# Side-chain replacements in a minibinder against Protein S100

The target was Protein S100 from Boreoeutheria.

Target sequence: MSDLEKAMVALIDVFHQYSGREGDKHKLKKSELKELINHELSHFLEEIKEQEVVDKVMETLDNDGDGECDFQEFMAFVAMVTTACHEFFEHE

Starting binder sequence: SEKEFKEIMRMAKELAERTVRKSRRAGLSLNQIELRLIILMHIITRKLPPGEKEELYRWNREFMKRLQ

Computed backbone of the complex, before any changes:
Amino acid sequence: MSDLEKAMVALIDVFHQYSGREGDKHKLKKSELKELINHELSHFLEEIKEQEVVDKVMETLDNDGDGECDFQEFMAFVAMVTTACHEFFEHE
Amino acid sequence: SEKEFKEIMRMAKELAERTVRKSRRAGLSLNQIELRLIILMHIITRKLPPGEKEELYRWNREFMKRLQ
């Protein structure tokens, strides 16, 4: 597998590690999304501690209004973080 | 150092303004723009001391209020 394909598999695997914990195994609850961000993105992002920030993330990603994040919405979030990192590294 | 933080603040403000311009050009909603700014600040503050983190977060909250 190419590096790109390996990265895509890793994204799928991480999503399911956190979404598979409780309830609907195909979606992330707010708490699962917070844990995913703080555990898996800790090298790029300062820990998200405030509930207001967690609520904002979920509210913005949740197109269906069901209060949970599906894989497509998760991928949109990953794209936001990756793009922001890319721009920051160019200025660093 | 104070000099280093002053330069980081300048960069953060420039990136924030660029993010807003690009996002508006792409037709993104205010909520989407605000989330992108929050993410950006969490990336920039990752390696800053706590007091400097809080100063940048405070600036960003005020900046987002002005976007309305």

All structures and outcomes here come from computational prediction and assessment of the interface, and none was measured.

## The middle of the binder's second helix

The first variant, Ile38→Arg in helix 2 of the binder, was computed to be strongly unfavorable relative to the starting design. Ile38 had only grazed the target's Val53 and Lys56, yet with arginine there the binder could not be placed reliably on the target. A long, positive side chain may be poorly tolerated so near the target's Lys56, although there was no dependable structure to confirm this.

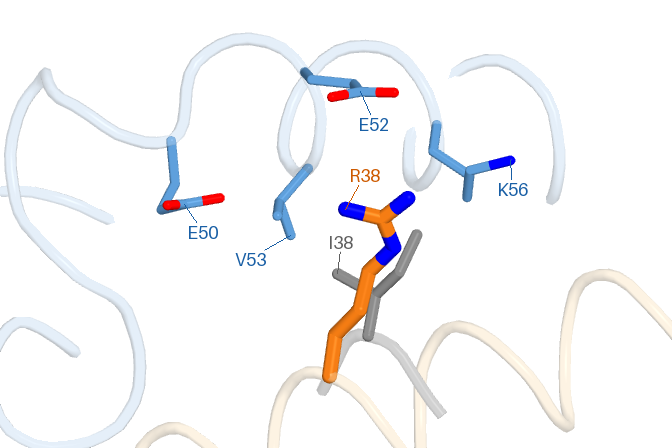
Ile38→Arg, with the old side chain in gray, the new one in orange, and target residues Glu50, Glu52, Val53 and Lys56 in blue. The close-ups each come from a single predicted structure, whose polar contacts are dashed; some don't hold up in repeat predictions, and the text doesn't count them.

One turn along the helix, His42→Ile came out about neutral and was not kept. The histidine had rested against Glu46 in a target loop, and their backbones had shared a hydrogen bond. Isoleucine lay against the target's Leu45 instead. The binder's Leu15 also lost contact with target Phe88, and its Arg46 lost a hydrogen bond to the backbone of target Ser42. The new nonpolar contact may have offset these losses.

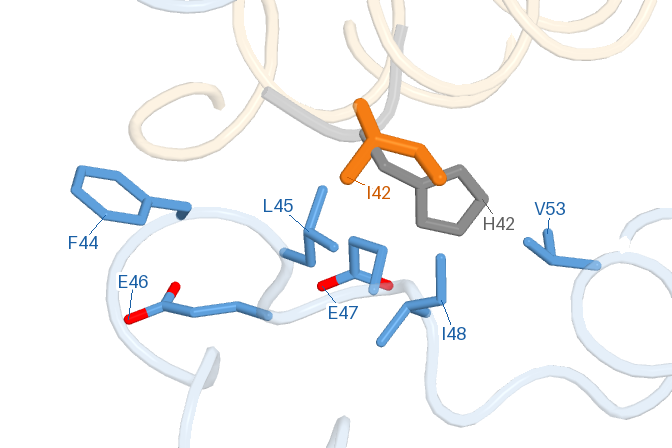
His42→Ile beside target residues Phe44, Leu45, Glu46 and Ile48.

Next door, Ile43→Arg was computed to be highly unfavorable. Ile43 had sat in a hydrophobic pocket formed by the target's Leu45, Ala84, Cys85 and Phe88, and the arginine variant gave no trustworthy model of the complex. Burying a charge means stripping away its water, and this pocket probably offered nothing in return.

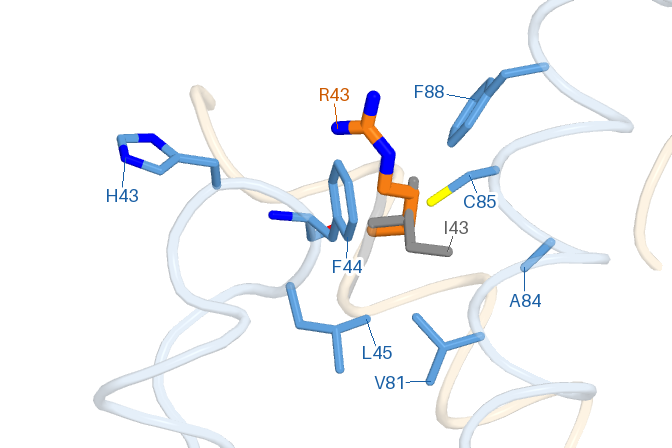
Ile43→Arg among target residues Leu45, Ala84, Cys85 and Phe88.

## The start of the second helix

The replacement Gln32→Glu, early in helix 2, was computed to be favorable. Glutamine had made only glancing contact with the target's Thr60, whereas glutamate settled against the target's Met80. The two side chains are nearly the same size, and both have methylene groups that can lie against a methionine. Better packing is a plausible reason for the gain, since the new charge formed no salt bridge with the target. This variant became the best design so far, and Glu32 was carried forward.

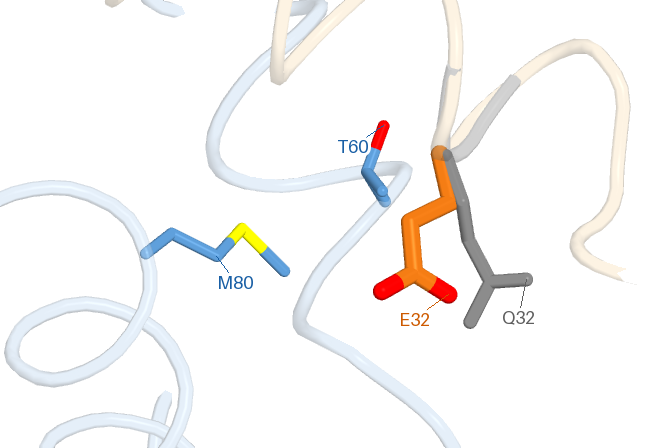
Gln32→Glu with the target's Thr60 and Met80.

## Around the target's Leu45 and Phe88

On that background, Ile43→Trp was very unfavorable in the calculation. Where isoleucine had fitted between the target's Leu45, Ala84, Cys85 and Phe88, tryptophan left the binder without a reliable bound position. Tryptophan is largely nonpolar, so hydrophobic character alone seemed insufficient here. Its broad, rigid rings were probably the wrong size and shape for the space.

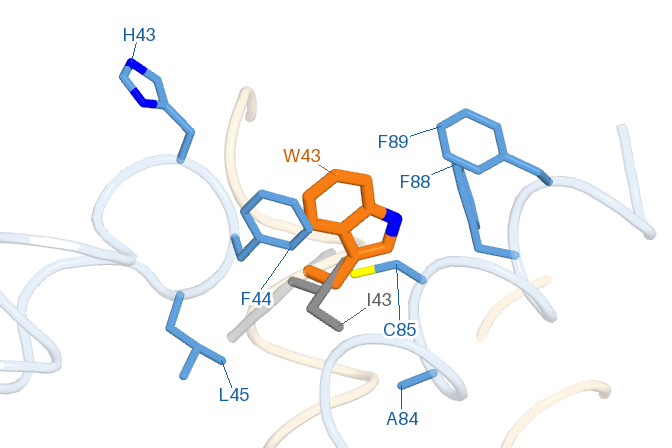
Ile43→Trp with target residues Phe44, Leu45, Cys85, Phe88 and Phe89.

His42→Tyr made little computed difference, so histidine stayed. Tyrosine preserved both the backbone hydrogen bond and the packing with target Glu46, and it also reached the target's Ile48 and Val53. The contacts did not explain why this wider reach brought no benefit, but they showed that touching more of the target need not improve a design.

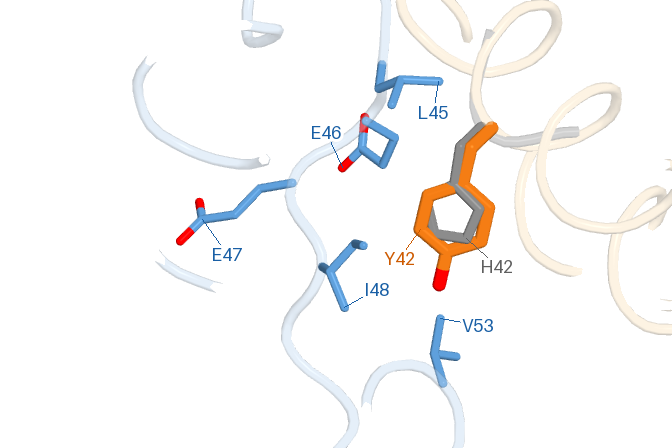
His42→Tyr near the target's Glu46, Ile48 and Val53.

The same residue one position along, Ile43→Tyr, was computed to be strongly unfavorable. Tyrosine still touched the target's Cys85 and Phe88, but it exchanged Leu45 and Ala84 for Phe44. The neighboring binder residue, His42, also lost its packing and backbone hydrogen bond with target Glu46. This suggested that the ring could not sit as isoleucine had, and that accommodating it disturbed the fit along the target's loop.

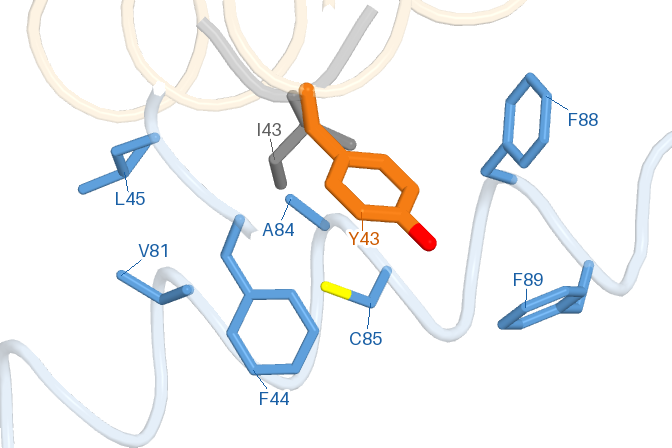
Ile43→Tyr among the target's Phe44, Leu45, Ala84, Cys85 and Phe88.

Ile44→Ser, which put a small polar side chain into helix 2, was essentially neutral in the prediction and was not adopted. Ile44 had leaned on the target's Phe88, which serine scarcely reached. Elsewhere, binder Leu35 gained contact with target Leu61, while binder His42 traded its packing against target Glu46 for a further hydrogen bond to that residue's backbone and contact with target Ile48. Either these adjustments compensated, or Ile44 had contributed little at a phenylalanine that other binder residues also covered.

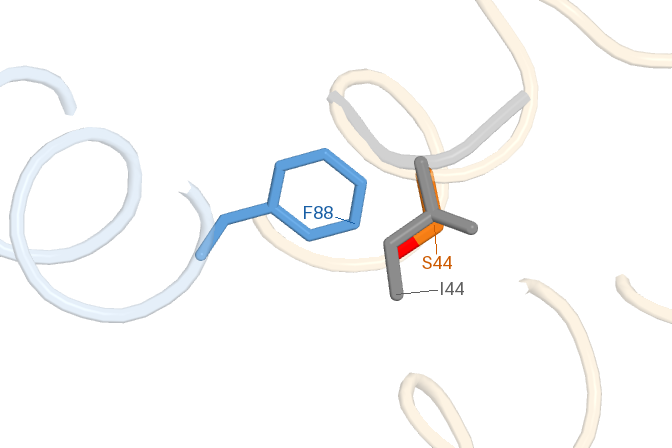
Ile44→Ser next to the target's Phe88.

## The binder's first helix

A charge reversal in helix 1, Glu7→Arg, was computed to be neither favorable nor unfavorable. Neither side chain made a lasting contact with the target, which probably explained why so large a chemical change mattered so little. The best design so far retained Glu7.

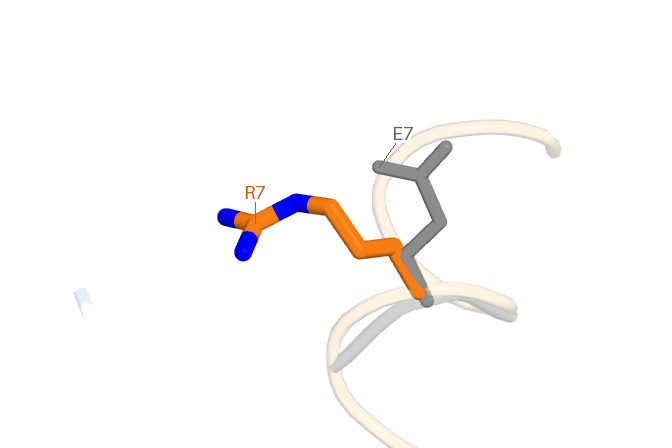
Glu7→Arg on the binder, with no target residue close enough to be drawn.

## The face of the second helix against the target's helices and loop

Ile39→Ser, in the middle of helix 2, was predicted to be highly unfavorable. Ile39 had nestled against Phe77, Met80 and Val81, a nonpolar patch on a target helix, and with serine no dependable complex emerged. Serine is probably too short to cover this patch, and its hydroxyl would find no good partner among those side chains. The same exchange had been harmless at binder position 44, so its cost depended on the surroundings.

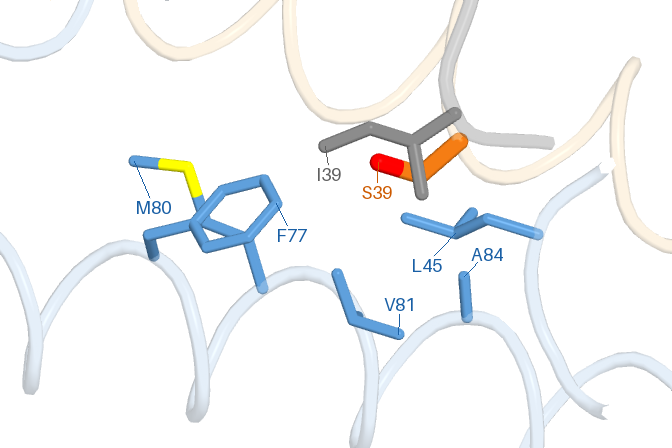
Ile39→Ser facing the target's Phe77, Met80 and Val81.

For His42→Arg, the computed effect was strongly unfavorable. Arginine kept the backbone hydrogen bond and packing that histidine had made with target Glu46. It also lay against the target's Leu45, hydrogen-bonded to the backbone of Glu47 and formed a salt bridge with Glu50. These contacts did not account for the result. One possibility is that immobilizing and partly dehydrating a flexible, charged side chain cost more than the new interactions returned.

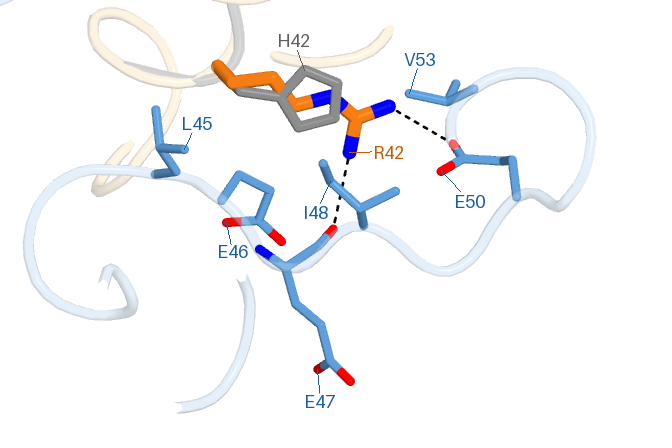
His42→Arg alongside target residues Leu45, Glu46, Glu47 and Glu50.

Ile43→Leu, an exchange between isomers, was also computed to be very unfavorable. Leucine held on to the target's Ala84, Cys85 and Phe88 but touched Phe44 in place of Leu45. Binder Leu15 lost contact with target Phe88, while binder Arg46 gained packing against target His43 and a hydrogen bond to its backbone.

Leucine matches isoleucine in size and is similarly hydrophobic, but it branches one carbon farther from the backbone. Together with the arginine, tryptophan and tyrosine variants, this suggested that the pocket selected for isoleucine's particular shape. Both replacements that gave a usable model had lost contact with the target's Leu45.

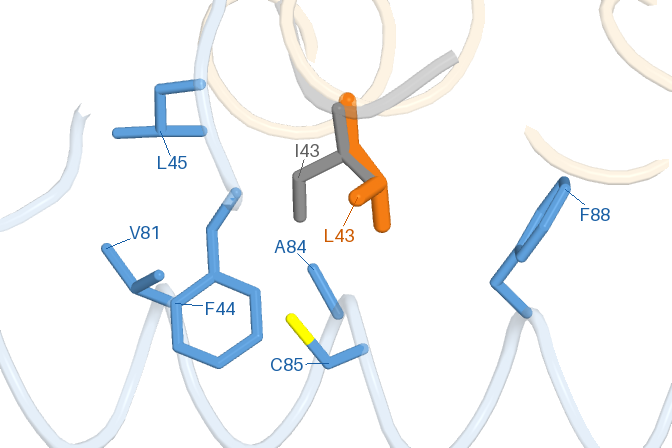
Ile43→Leu with the target's Phe44, Leu45, Ala84, Cys85 and Phe88.

Nearer the start of the helix, Leu35→Ser had a large unfavorable effect in the calculation. Leucine had spanned the target's Val57, Thr60 and Met80, whereas serine reached only Thr60, to which it hydrogen-bonded. Packing was also lost between binder Leu15 and target His91, binder Glu32 and target Met80, and binder Ile43 and target Phe88.

In exchange, binder Glu32 moved against target Thr60, binder Arg18 formed a salt bridge with target Glu87, and binder Asn31 hydrogen-bonded to target Glu59. These mostly polar gains apparently could not make up for the lost hydrophobic packing. The best design so far still differed from the start only by Glu32.

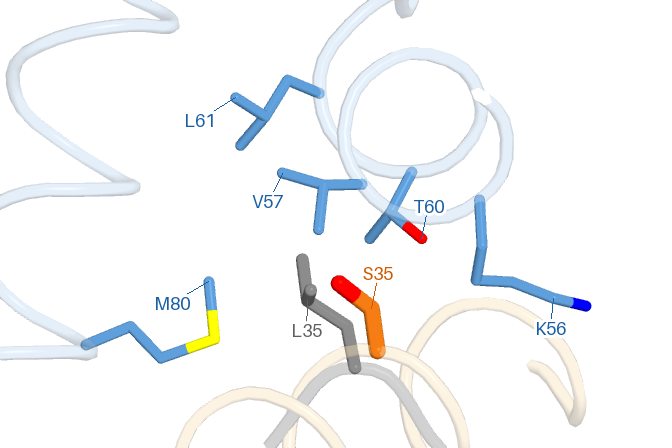
Leu35→Ser near target residues Val57, Thr60, Leu61 and Met80.

## Beside the target's Glu46

Thr45→Ala, toward the end of helix 2, was computed to be favorable. Threonine had only brushed the target's Glu46, while the smaller alanine packed against it. The adjacent binder residue, Arg46, gained contact with the target's His43 and Glu46, along with a hydrogen bond to the His43 backbone. Trimming the side chain may have let the helix sit closer to the target's loop. Alanine also suits a helix better than threonine does, which could have helped. Ala45 joined Glu32 in the best design so far.

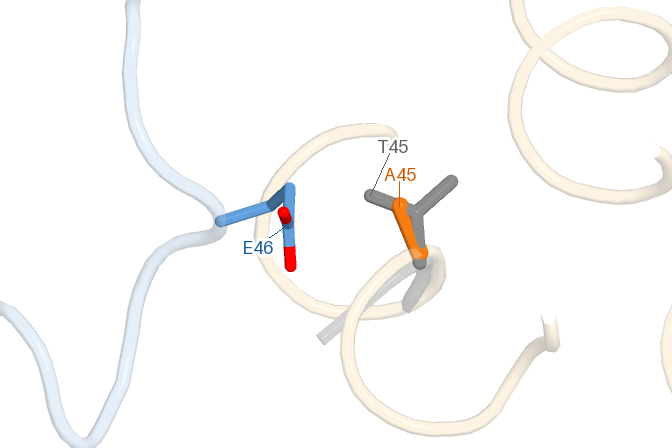
Thr45→Ala beside the target's Glu46.

Against this new background, His42→Leu was computed to be roughly neutral, and histidine was retained. By now His42 touched the target's Leu45 as well as Glu46. Leucine kept those contacts and the backbone hydrogen bond to Glu46, and added the target's Ile48. A bond between backbones requires no particular side-chain group, which may partly explain the latitude at this position, although that latitude had not extended to arginine.

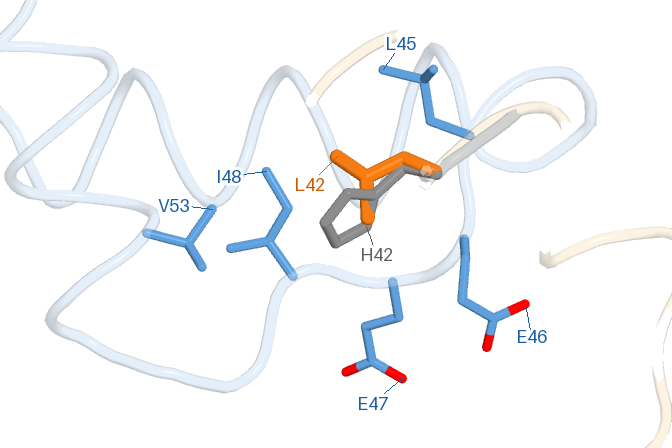
His42→Leu with target residues Leu45, Glu46 and Ile48.

## The loop between the binder's first and second helices

Leu28→Ala, in the loop leading into helix 2, came out favorable in the prediction and was kept. Neither leucine nor alanine was in steady contact with the target, so the contacts offered no explanation. A smaller side chain might have changed how the loop positioned the helices, but that remained conjecture.

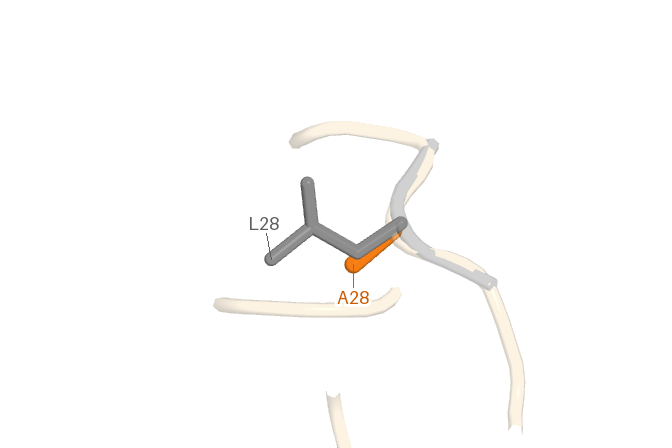
Leu28→Ala in the binder's loop, with no target residue near enough to be drawn.

## The whole interface

The best design overall combined Gln32→Glu, Thr45→Ala and Leu28→Ala. It was computed to be far more favorable than the starting design, and its interface was predicted with confidence.

Final binder sequence: SEKEFKEIMRMAKELAERTVRKSRRAGASLNEIELRLIILMHIIARKLPPGEKEELYRWNREFMKRLQ

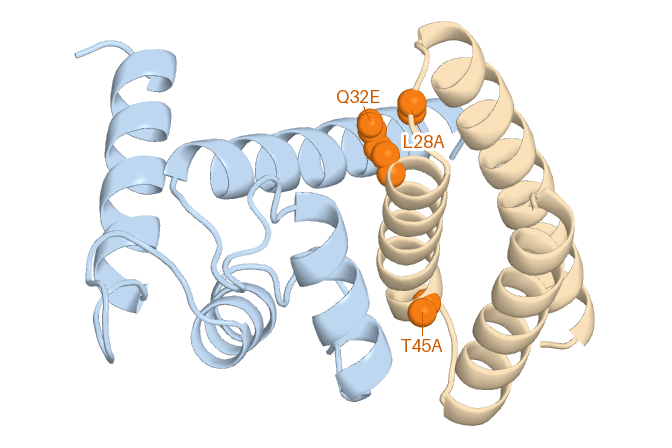
The final complex, with the target in pale blue, the binder in pale orange, and the side chains that differ from the start (Ala28, Glu32 and Ala45) as orange spheres.

The predictions favored a binder built around a hydrophobic stripe on helix 2, made of Leu35, Ile39 and Ile43. In the final model, Leu35 covered the target's Val57, Thr60, Leu61 and Met80, Ile39 met its Phe77, Met80 and Val81, and Ile43 sat among its Leu45, Ala84, Cys85 and Phe88. Binder positions 35 and 39 favored substantial nonpolar side chains over serine, and position 43 favored isoleucine over every alternative tried. Beside the stripe, Ile38 lay against target Lys56 and was much preferred to arginine.

Other contacts surrounded this core, though no replacement tested their importance. The binder's Met11 and Leu15 covered target Phe88 and His91, and its Arg46 lay along the target loop from Ser42 to Glu46. Salt bridges joined the binder's Lys22, Glu34, Lys47 and Lys53 to the target's Glu87, Lys56, Glu92 and Glu46, respectively.

The computed gains came from outside the stripe: glutamate at binder position 32 beside target Met80, a small alanine at 45 beside target Glu46, and alanine at 28 in the binder's loop. Binder position 42 accepted histidine, isoleucine, tyrosine or leucine, while 44 tolerated serine and 7 tolerated arginine. For this target, the predictions favored keeping the hydrophobic stripe intact and refining its surroundings, while avoiding arginine at binder positions 38, 42 and 43, serine at 35 and 39, and aromatic or differently branched side chains at 43.